A proline in a surface loop is the landmark of this site: in the starting model, aromatic and aliphatic side chains of a nanobody gather around it, while the nanobody's CDR3 loop runs along a nearby strand. The target is a PilZ domain-containing protein from Exiguobacterium. Nothing here is measured; every structure and every effect on binding is a prediction.

Target sequence: MKIKRNESFRYQFDQPVSGEFYLVKEGRRTPVGSMKIHNLSPSGMAIATPLKLPIDRSMSIVVEFSLLPGLEPLKLNGRILHEKWLDDQRLYGILLETMKEEQQQIIDMIKQFVKTTS

Starting nanobody: EVQLVESGGGLVQPGGSLRLSCAASGRISSFYFTAWYRQAPGKGRELVAGILKNGQTYYADSVKGRFTISRDNAKNTLYLQMNSLRPEDTAVYYCVASNYYIVSSSGSKNDDGTYWGQGTLVTVSS

Predicted structure:
């Protein structure tokens, strides 16, 4: 039996999924901002937002999202790794600081999304 | 830009029925998610029922078996049939159409591609 690595499972959304985030530094939280999720894996995501986000490894990002109506949202900690431009918007790469249970929740949610929307 | 106009709200006794309509100025079949939300006094806005582009429906647990969402693509109209109404169904009901599968519940900001109606009041009172 081959063991699949969780990091190879990355889903690209045809239509980005809306979510929310805030930043945390030294215990202080920012107001909630909006984001669009372009892709998702058990260990990472790419998001777009009209806000300019700092690339600062001492800062945490908290993301909150669901992929389908009626599903309980996931609230996850992460770090902003990098920024790149795609024409008219910034796309931020987020490392998700997920435990095994959270990684499985992401996988299951993506599988359910694919089953429901295909 | 798409405009949504709700109608069909009103006063009804417990156990009664109402049918809400939401007329869209654009092609409703092109949206990824169309839905009814409601907001009771002093509470947040909550999803009541929704339809995905592929026709799959979702219902809040509190309305399953009593409410039916439907869509008439030829008339560009979204409907909510509400049967067996209860006092706790009293709320302003909002129609939404979105180019995204998920609509922010805190959605006070204009989100490009998501359109809300102005709402229609449903009062269930004995």
């Amino acid at each position: 039996m081959k063991i699949k690595r969780n990091e190879s499972f990355r889903y690209q959304f045809d239509q980005p999924v809306s979510g929310e985030f805030y930043l945390v530094k030294e215990g202080r939280r920012t107001p909630v901002g909006s984001m669009k999720i372009h892709n998702l894996s058990p260990s990472g995501m790419a998001i777009a937002t009209p806000l300019k986000l700092p690339i600062d490894r001492s800062m945490s990002i908290v993301v909150e999202f669901s992929l389908l109506p009626g599903l309980e949202p996931l609230k996850l900690n992460g770090r902003i790794l990098h920024e790149k431009w795609l024409d008219d918007q910034r796309l931020y790469g987020i490392l998700l600081e997920t435990m095994k249970e959270e990684q499985q929740q992401i996988i299951d949610m993506i599988k359910q999304f694919v089953k429901t929307t295909s | 830009e798409v405009q949504l106009v709700e109608s069909g709200g009103g006063l009804v006794q417990p156990g009664g029925s109402l049918r809400l309509s939401c007329a869209a100025s654009g092609r409703i079949s092109s949206f990824y998610f169309t839905a009814w939300y409601r907001q009771a006094p002093g509470k947040g806005r909550e999803l009541v029922a929704g339809i995905l582009k592929n026709g799959q429906t979702y219902y809040a647990d509190s309305v399953k078996g009593r409410f039916t969402i439907s869509r008439d693509n030829a008339k560009n109209t979204l409907y909510l049939q509400m049967n067996s109404l209860r006092p706790e169904d009293t709320a302003v009901y909002y129609c939404v159409a979105s180019n995204y599968y998920i609509v922010s519940s805190s959605g006070s900001k204009n989100d490009d591609g998501t359109y809300w109606g102005q709402g229609t009041l449903v009062t269930v009172s004995s």

Numbering is sequential along each chain and follows no antibody scheme. Every substitution is made in the binder, and each round is compared with the parent, the best design so far.

## Round 1: positions 100 and 101

We begin in CDR3 with tyrosine 100 to leucine and tyrosine 101 to valine. Tyr100 lies against the target's Pro16 and Lys36, and Tyr101 against its helix residues Phe113 and Thr117. Incorporating both is predicted to reduce affinity sharply. No reliable binding arrangement emerges. Smaller aliphatic groups may fail to replace the rings, though the two effects cannot be separated.

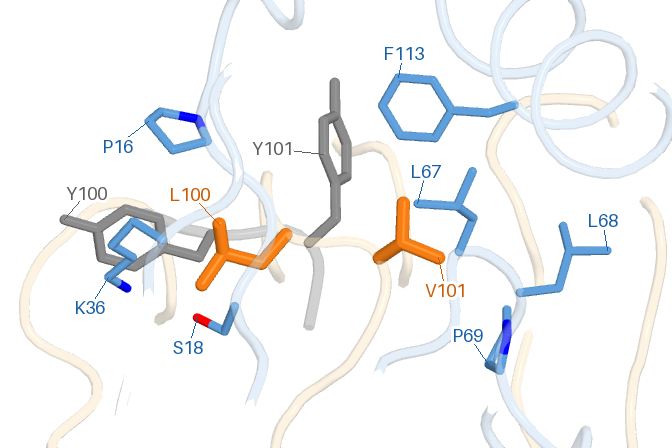
Tyrosine 100 to leucine and tyrosine 101 to valine, with old side chains gray, new ones orange, and target residues including Pro16, Lys36 and Phe113 blue. Only one of the repeated predictions is pictured each time, with dashes for its possible hydrogen bonds; the text counts only contacts that most of the models share.

## Round 2: position 100

Tyrosine 100 to threonine changes only the ring resting on target Pro16 and Lys36. Placed in the parent, it shifts predicted binding very unfavorably, and the docking becomes uncertain. A short, beta-branched side chain apparently suits this spot poorly.

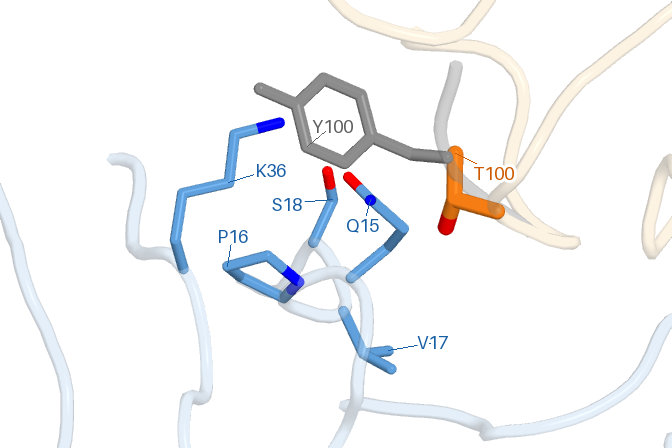
Tyrosine 100 to threonine, beside target Pro16, Ser18 and Lys36.

## Round 3: position 32

In CDR1, tyrosine 32 to glutamine replaces a ring that touches target Gln15. The modelled variant seems no different as a binder, and the parent stays. Glutamine meets the same residue, suggesting that this contact needs no aromatic ring.

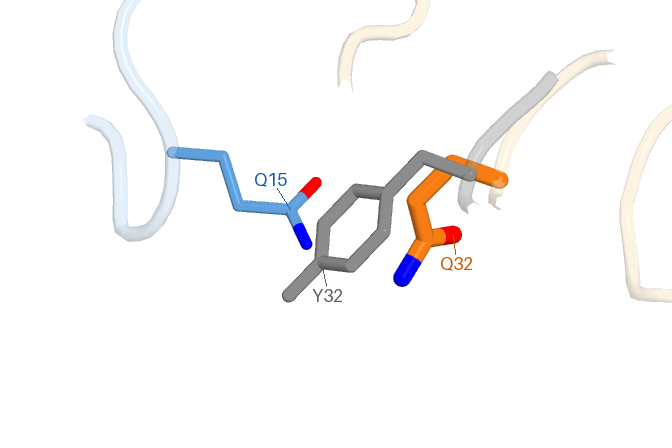
Tyrosine 32 to glutamine, beside target Gln15.

## Round 4: position 101

Tyrosine 101 to isoleucine alters the side chain facing target Phe113 and Thr117. Incorporating it is expected to reduce affinity. The complex cannot be modelled with confidence, but hydrophobicity alone seems insufficient here.

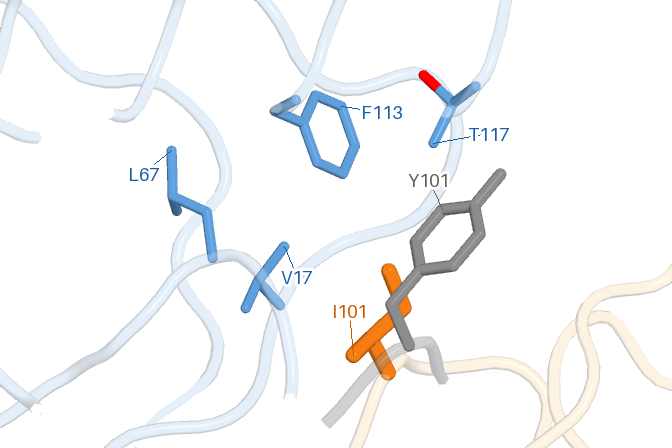
Tyrosine 101 to isoleucine, among target Val17, Leu67, Phe113 and Thr117.

## Round 5: position 102

Next comes isoleucine 102 to asparagine. The isoleucine touches target Val17 and the stretch from Ser66 to Pro69, and its backbone hydrogen-bonds to target Ser18. The substitution shifts computed binding favorably, and this variant becomes the parent.

Asn102 keeps the backbone bond and trades the packing for a hydrogen bond to target Ser66. Binder Tyr101 gains a hydrogen bond to target Asp14 and contact with Gln15. Binder Gln56 reaches target Thr116, while binder Leu52 leaves Pro69. Removing the branched side chain may let CDR3 settle better against the target.

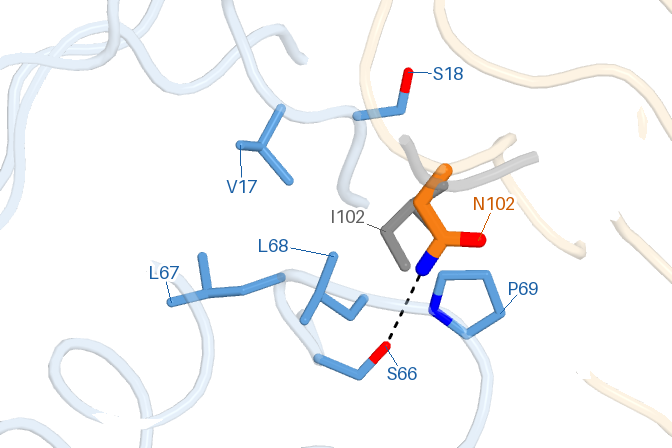
Isoleucine 102 to asparagine, near target Val17, Ser18, Ser66 and Pro69.

## Round 6: positions 32 and 52

Tyrosine 32 to lysine is paired with leucine 52 to tyrosine in CDR2. Tyr32 contacts target Gln15, whereas Leu52 only grazes target Leu68 and Thr116. In the model this appears a much weaker binder, with no dependable placement. Crowding at position 52 is one possible cause.

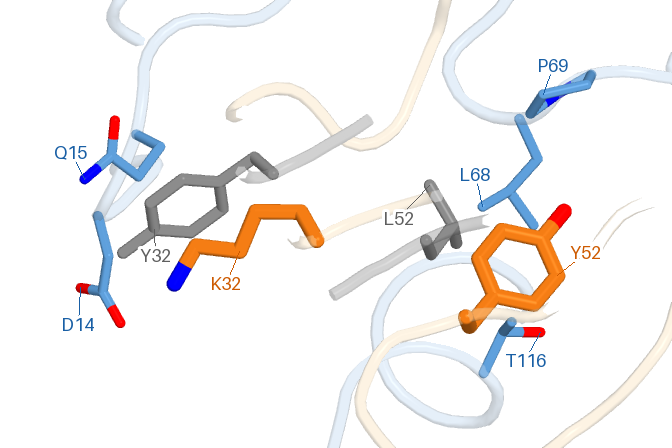
Tyrosine 32 to lysine and leucine 52 to tyrosine, with target Gln15, Leu68 and Thr116.

## Round 7: positions 33 and 100

Phenylalanine 33 to methionine removes a ring from target Pro69, and tyrosine 100 to proline removes another from target Pro16 and Lys36. Together they are predicted to cut affinity greatly. No convincing complex forms. Lost ring packing could be responsible, as could proline's restriction of the backbone.

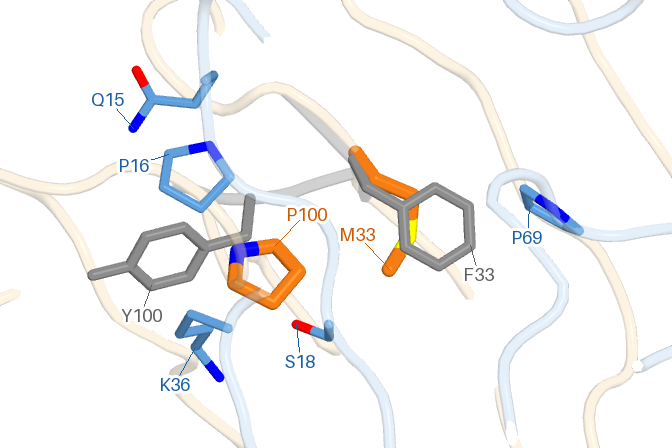
Phenylalanine 33 to methionine and tyrosine 100 to proline, laid onto the parent's pose near target Pro16, Lys36 and Pro69.

## Round 8: positions 32 and 100

Tyrosine 32 to lysine now accompanies tyrosine 100 to serine, replacing the rings on target Gln15 and on Pro16 and Lys36. The pair leaves predicted binding about where it was, and is not carried forward.

Lys32 forms a salt bridge with target Asp14, and Ser100 hydrogen-bonds to the backbone of target Pro16. These gains may offset the lost rings and other losses: binder Gln56, Asn99 and Tyr101 give up their links to target Thr116, Gln15 and Asp14, respectively. Tyr100 is therefore replaceable in at least one setting.

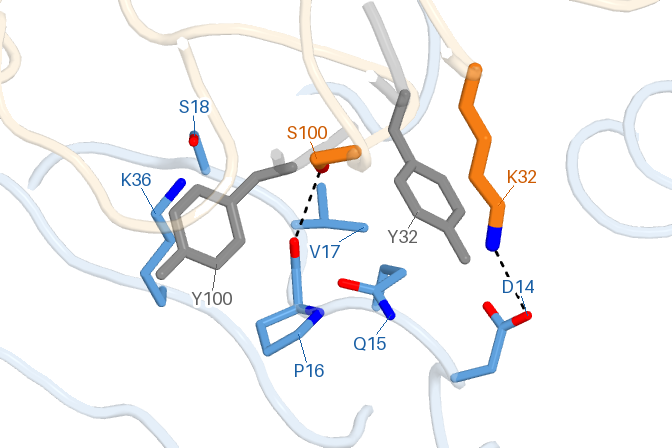
Tyrosine 32 to lysine and tyrosine 100 to serine, with target Asp14, Gln15, Pro16 and Lys36.

## Round 9: positions 54 and 58

CDR2 receives asparagine 54 to serine and tyrosine 58 to histidine. Asn54 bonds to the backbone of target Thr116, and Tyr58 covers target Pro69 and Gly70. The modelled variant looks like a weaker binder. Ser54 preserves the hydrogen bond, but His58 touches only Gly70, so lost proline packing is a plausible, though unisolated, cause.

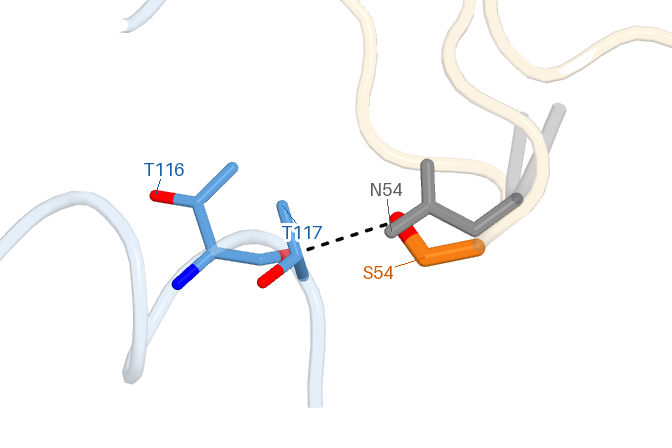
Asparagine 54 to serine, beside target Thr116 and Thr117.

## Round 10: position 109

Lysine 109 to arginine keeps the charge of a CDR3 residue that has no lasting target contact. Incorporating it is expected to lower affinity. Arginine finds no steady partner either, while binder Tyr58 loses target Gly70 and binder Tyr101 loses target Val17. Contacts at position 109 itself do not explain the result.

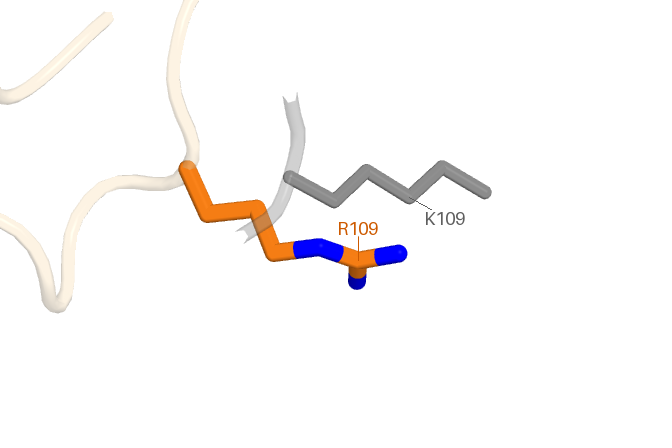
Lysine 109 to arginine, with no target residue near enough to draw.

## Round 11: positions 100 and 103

Tyrosine 100 to tryptophan enlarges the ring on target Pro16 and Lys36, and valine 103 to leucine enlarges a residue that just brushes target Ser18. In the parent, they shift computed binding very unfavorably. The binder has no well-defined position, perhaps because added bulk at either site disturbs the fit along the strand.

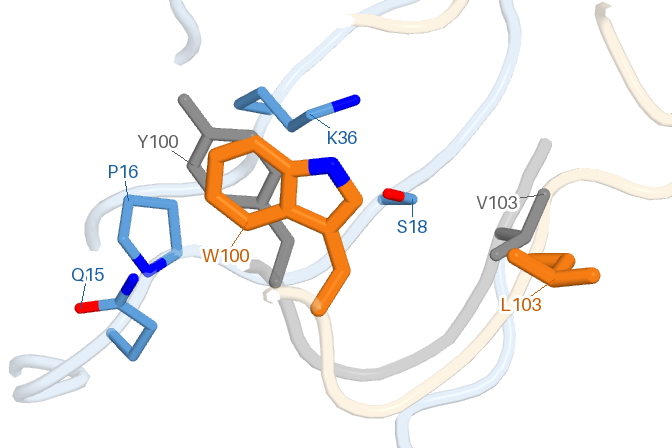
Tyrosine 100 to tryptophan and valine 103 to leucine, near target Pro16, Ser18 and Lys36.

## Round 12: position 100

Tyrosine 100 to aspartate puts a negative charge where the ring meets target Pro16 and Lys36. As modelled, this seems a far weaker binder. Yet Asp100 forms a salt bridge with Lys36, touches target Val17 and hydrogen-bonds to target Ser18. The links lost by Gln56, Asn99 and Tyr101 in round 8 disappear again. The new bonds may not repay the lost packing and the cost of stripping water from a carboxylate.

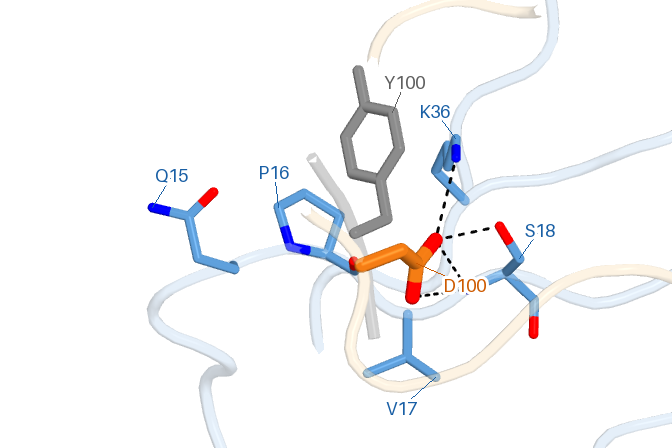
Tyrosine 100 to aspartate, with target Pro16, Val17, Ser18 and Lys36.

## Round 13: positions 32 and 111

Tyrosine 32 to lysine is combined with aspartate 111 to glutamate in CDR3. Tyr32 rests on target Gln15, and Asp111 forms a salt bridge with target Lys36. Incorporating both is predicted to reduce affinity steeply. Lys32 merely skims Gln15, and Glu111 loses the bridge and scarcely reaches target Ser18. The same surrounding links vanish as in round 8, here with no new salt bridge that might compensate.

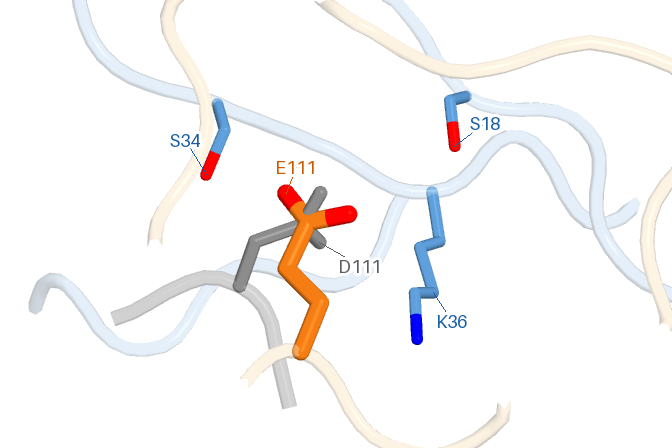
Aspartate 111 to glutamate, near target Ser18, Ser34 and Lys36.

## Round 14: positions 102 and 111

Aspartate 111 to glutamate is now paired with asparagine 102 to glycine. In the parent, Asp111 pairs with target Lys36, and Asn102 bonds to target Ser18 and Ser66. The substitutions shift predicted binding favorably, and both enter the parent.

Gly102 retains the backbone bond to Ser18. Glu111 now holds the salt bridge and adds a hydrogen bond to target Ser34. Binder Ser106 gains contact with target Val32, while binder Tyr58 loses target Gly70. Glycine may give the loop freedom to accommodate the longer acid, although neither substitution is tested alone.

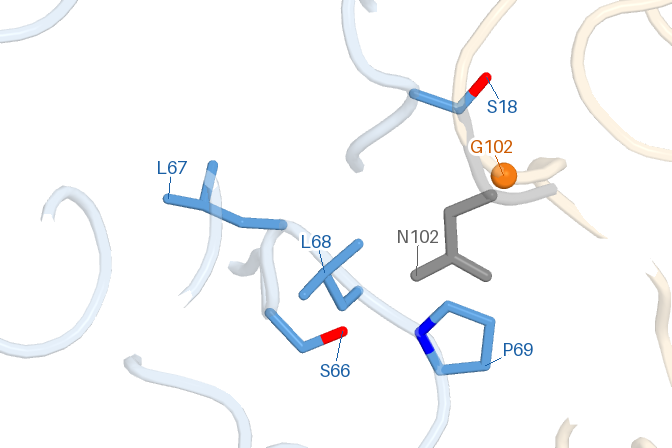
Asparagine 102 to glycine, near target Ser18, Ser66 and Pro69.

## Round 15: positions 33 and 101

Phenylalanine 33 to tyrosine adds a hydroxyl to the ring on target Pro69, and tyrosine 101 to phenylalanine removes one. Tyr101 hydrogen-bonds to target Asp14, lies among Gln15, Val17, Phe113 and Thr117, and pairs its backbone with those of target Pro16 and Ser18. The modelled variant appears a far weaker binder, with no trustworthy docking. Losing the Asp14 bond or forcing a hydroxyl into a tight space could each contribute.

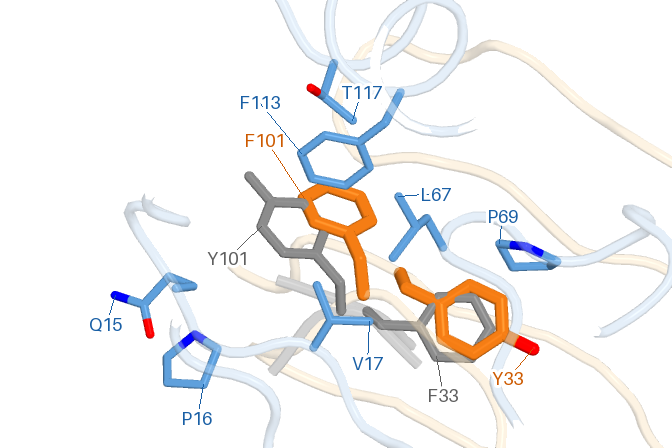
Phenylalanine 33 to tyrosine and tyrosine 101 to phenylalanine, with target Val17, Pro69, Phe113 and Thr117.

## Round 16: positions 106 and 111

Serine 106 to asparagine comes with glutamate 111 to aspartate. Ser106 bonds to target Glu20 through both backbone and side chain and touches target Val32; Glu111 engages target Ser34 and Lys36. Incorporating the pair is predicted to boost affinity, and both are kept.

Asn106 retains the backbone bond and lies against Glu20. Asp111 keeps the salt bridge and touches Ser34, and binder Tyr100 gains contact with target Gln15. These modest differences do not clearly explain the gain.

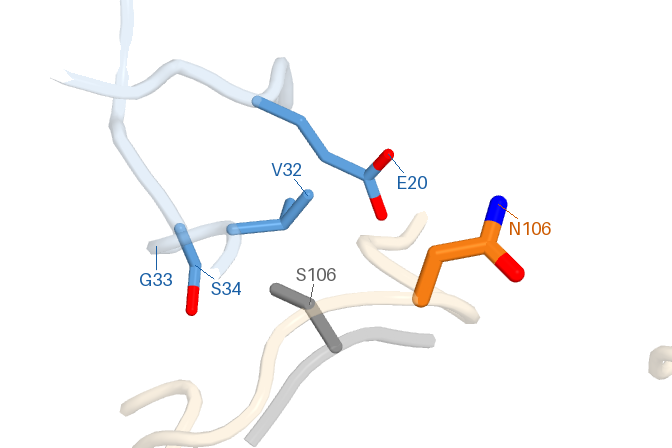
Serine 106 to asparagine, near target Glu20, Val32 and Ser34.

## What this target wants

The best design is the round 16 variant, predicted to bind far better than the start. Its net substitutions are isoleucine 102 to glycine and serine 106 to asparagine.

Final nanobody: EVQLVESGGGLVQPGGSLRLSCAASGRISSFYFTAWYRQAPGKGRELVAGILKNGQTYYADSVKGRFTISRDNAKNTLYLQMNSLRPEDTAVYYCVASNYYGVSSNGSKNDDGTYWGQGTLVTVSS

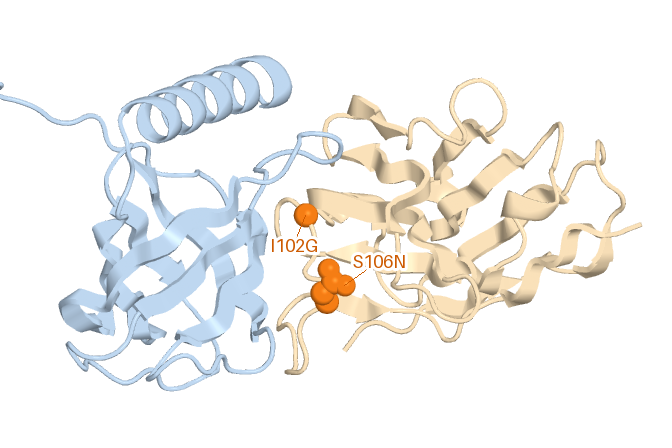
The final complex, with the target pale blue, the binder pale orange and side chains that differ from the start as orange spheres.

The predictions favor a CDR3 whose backbone hydrogen-bonds along the target from Gln15 to Glu20. Binder Tyr101 anchors this stretch, reaching both target Asp14 and the helix, and every variant replacing it fares worse. Tyrosine is also the safest choice at binder position 100, over target Pro16 and Lys36. Threonine and aspartate are strongly disfavored there, and serine holds level in its one pairing, with Lys32.

At binder position 102 the models prefer asparagine or glycine to isoleucine, despite its broader packing. The best design presents Ser104 and Asn106 to target Glu20 and an acid at 111 to target Lys36; either acid can serve when the salt bridge survives.

Around target Pro69, the predictions favor keeping binder Phe33 and Tyr58, with a hydrogen-bonding side chain at 54 for the backbone of target Thr116. Binder position 32 tolerates glutamine. The models argue against arginine at 109 and, less directly, added bulk at 52 or 103.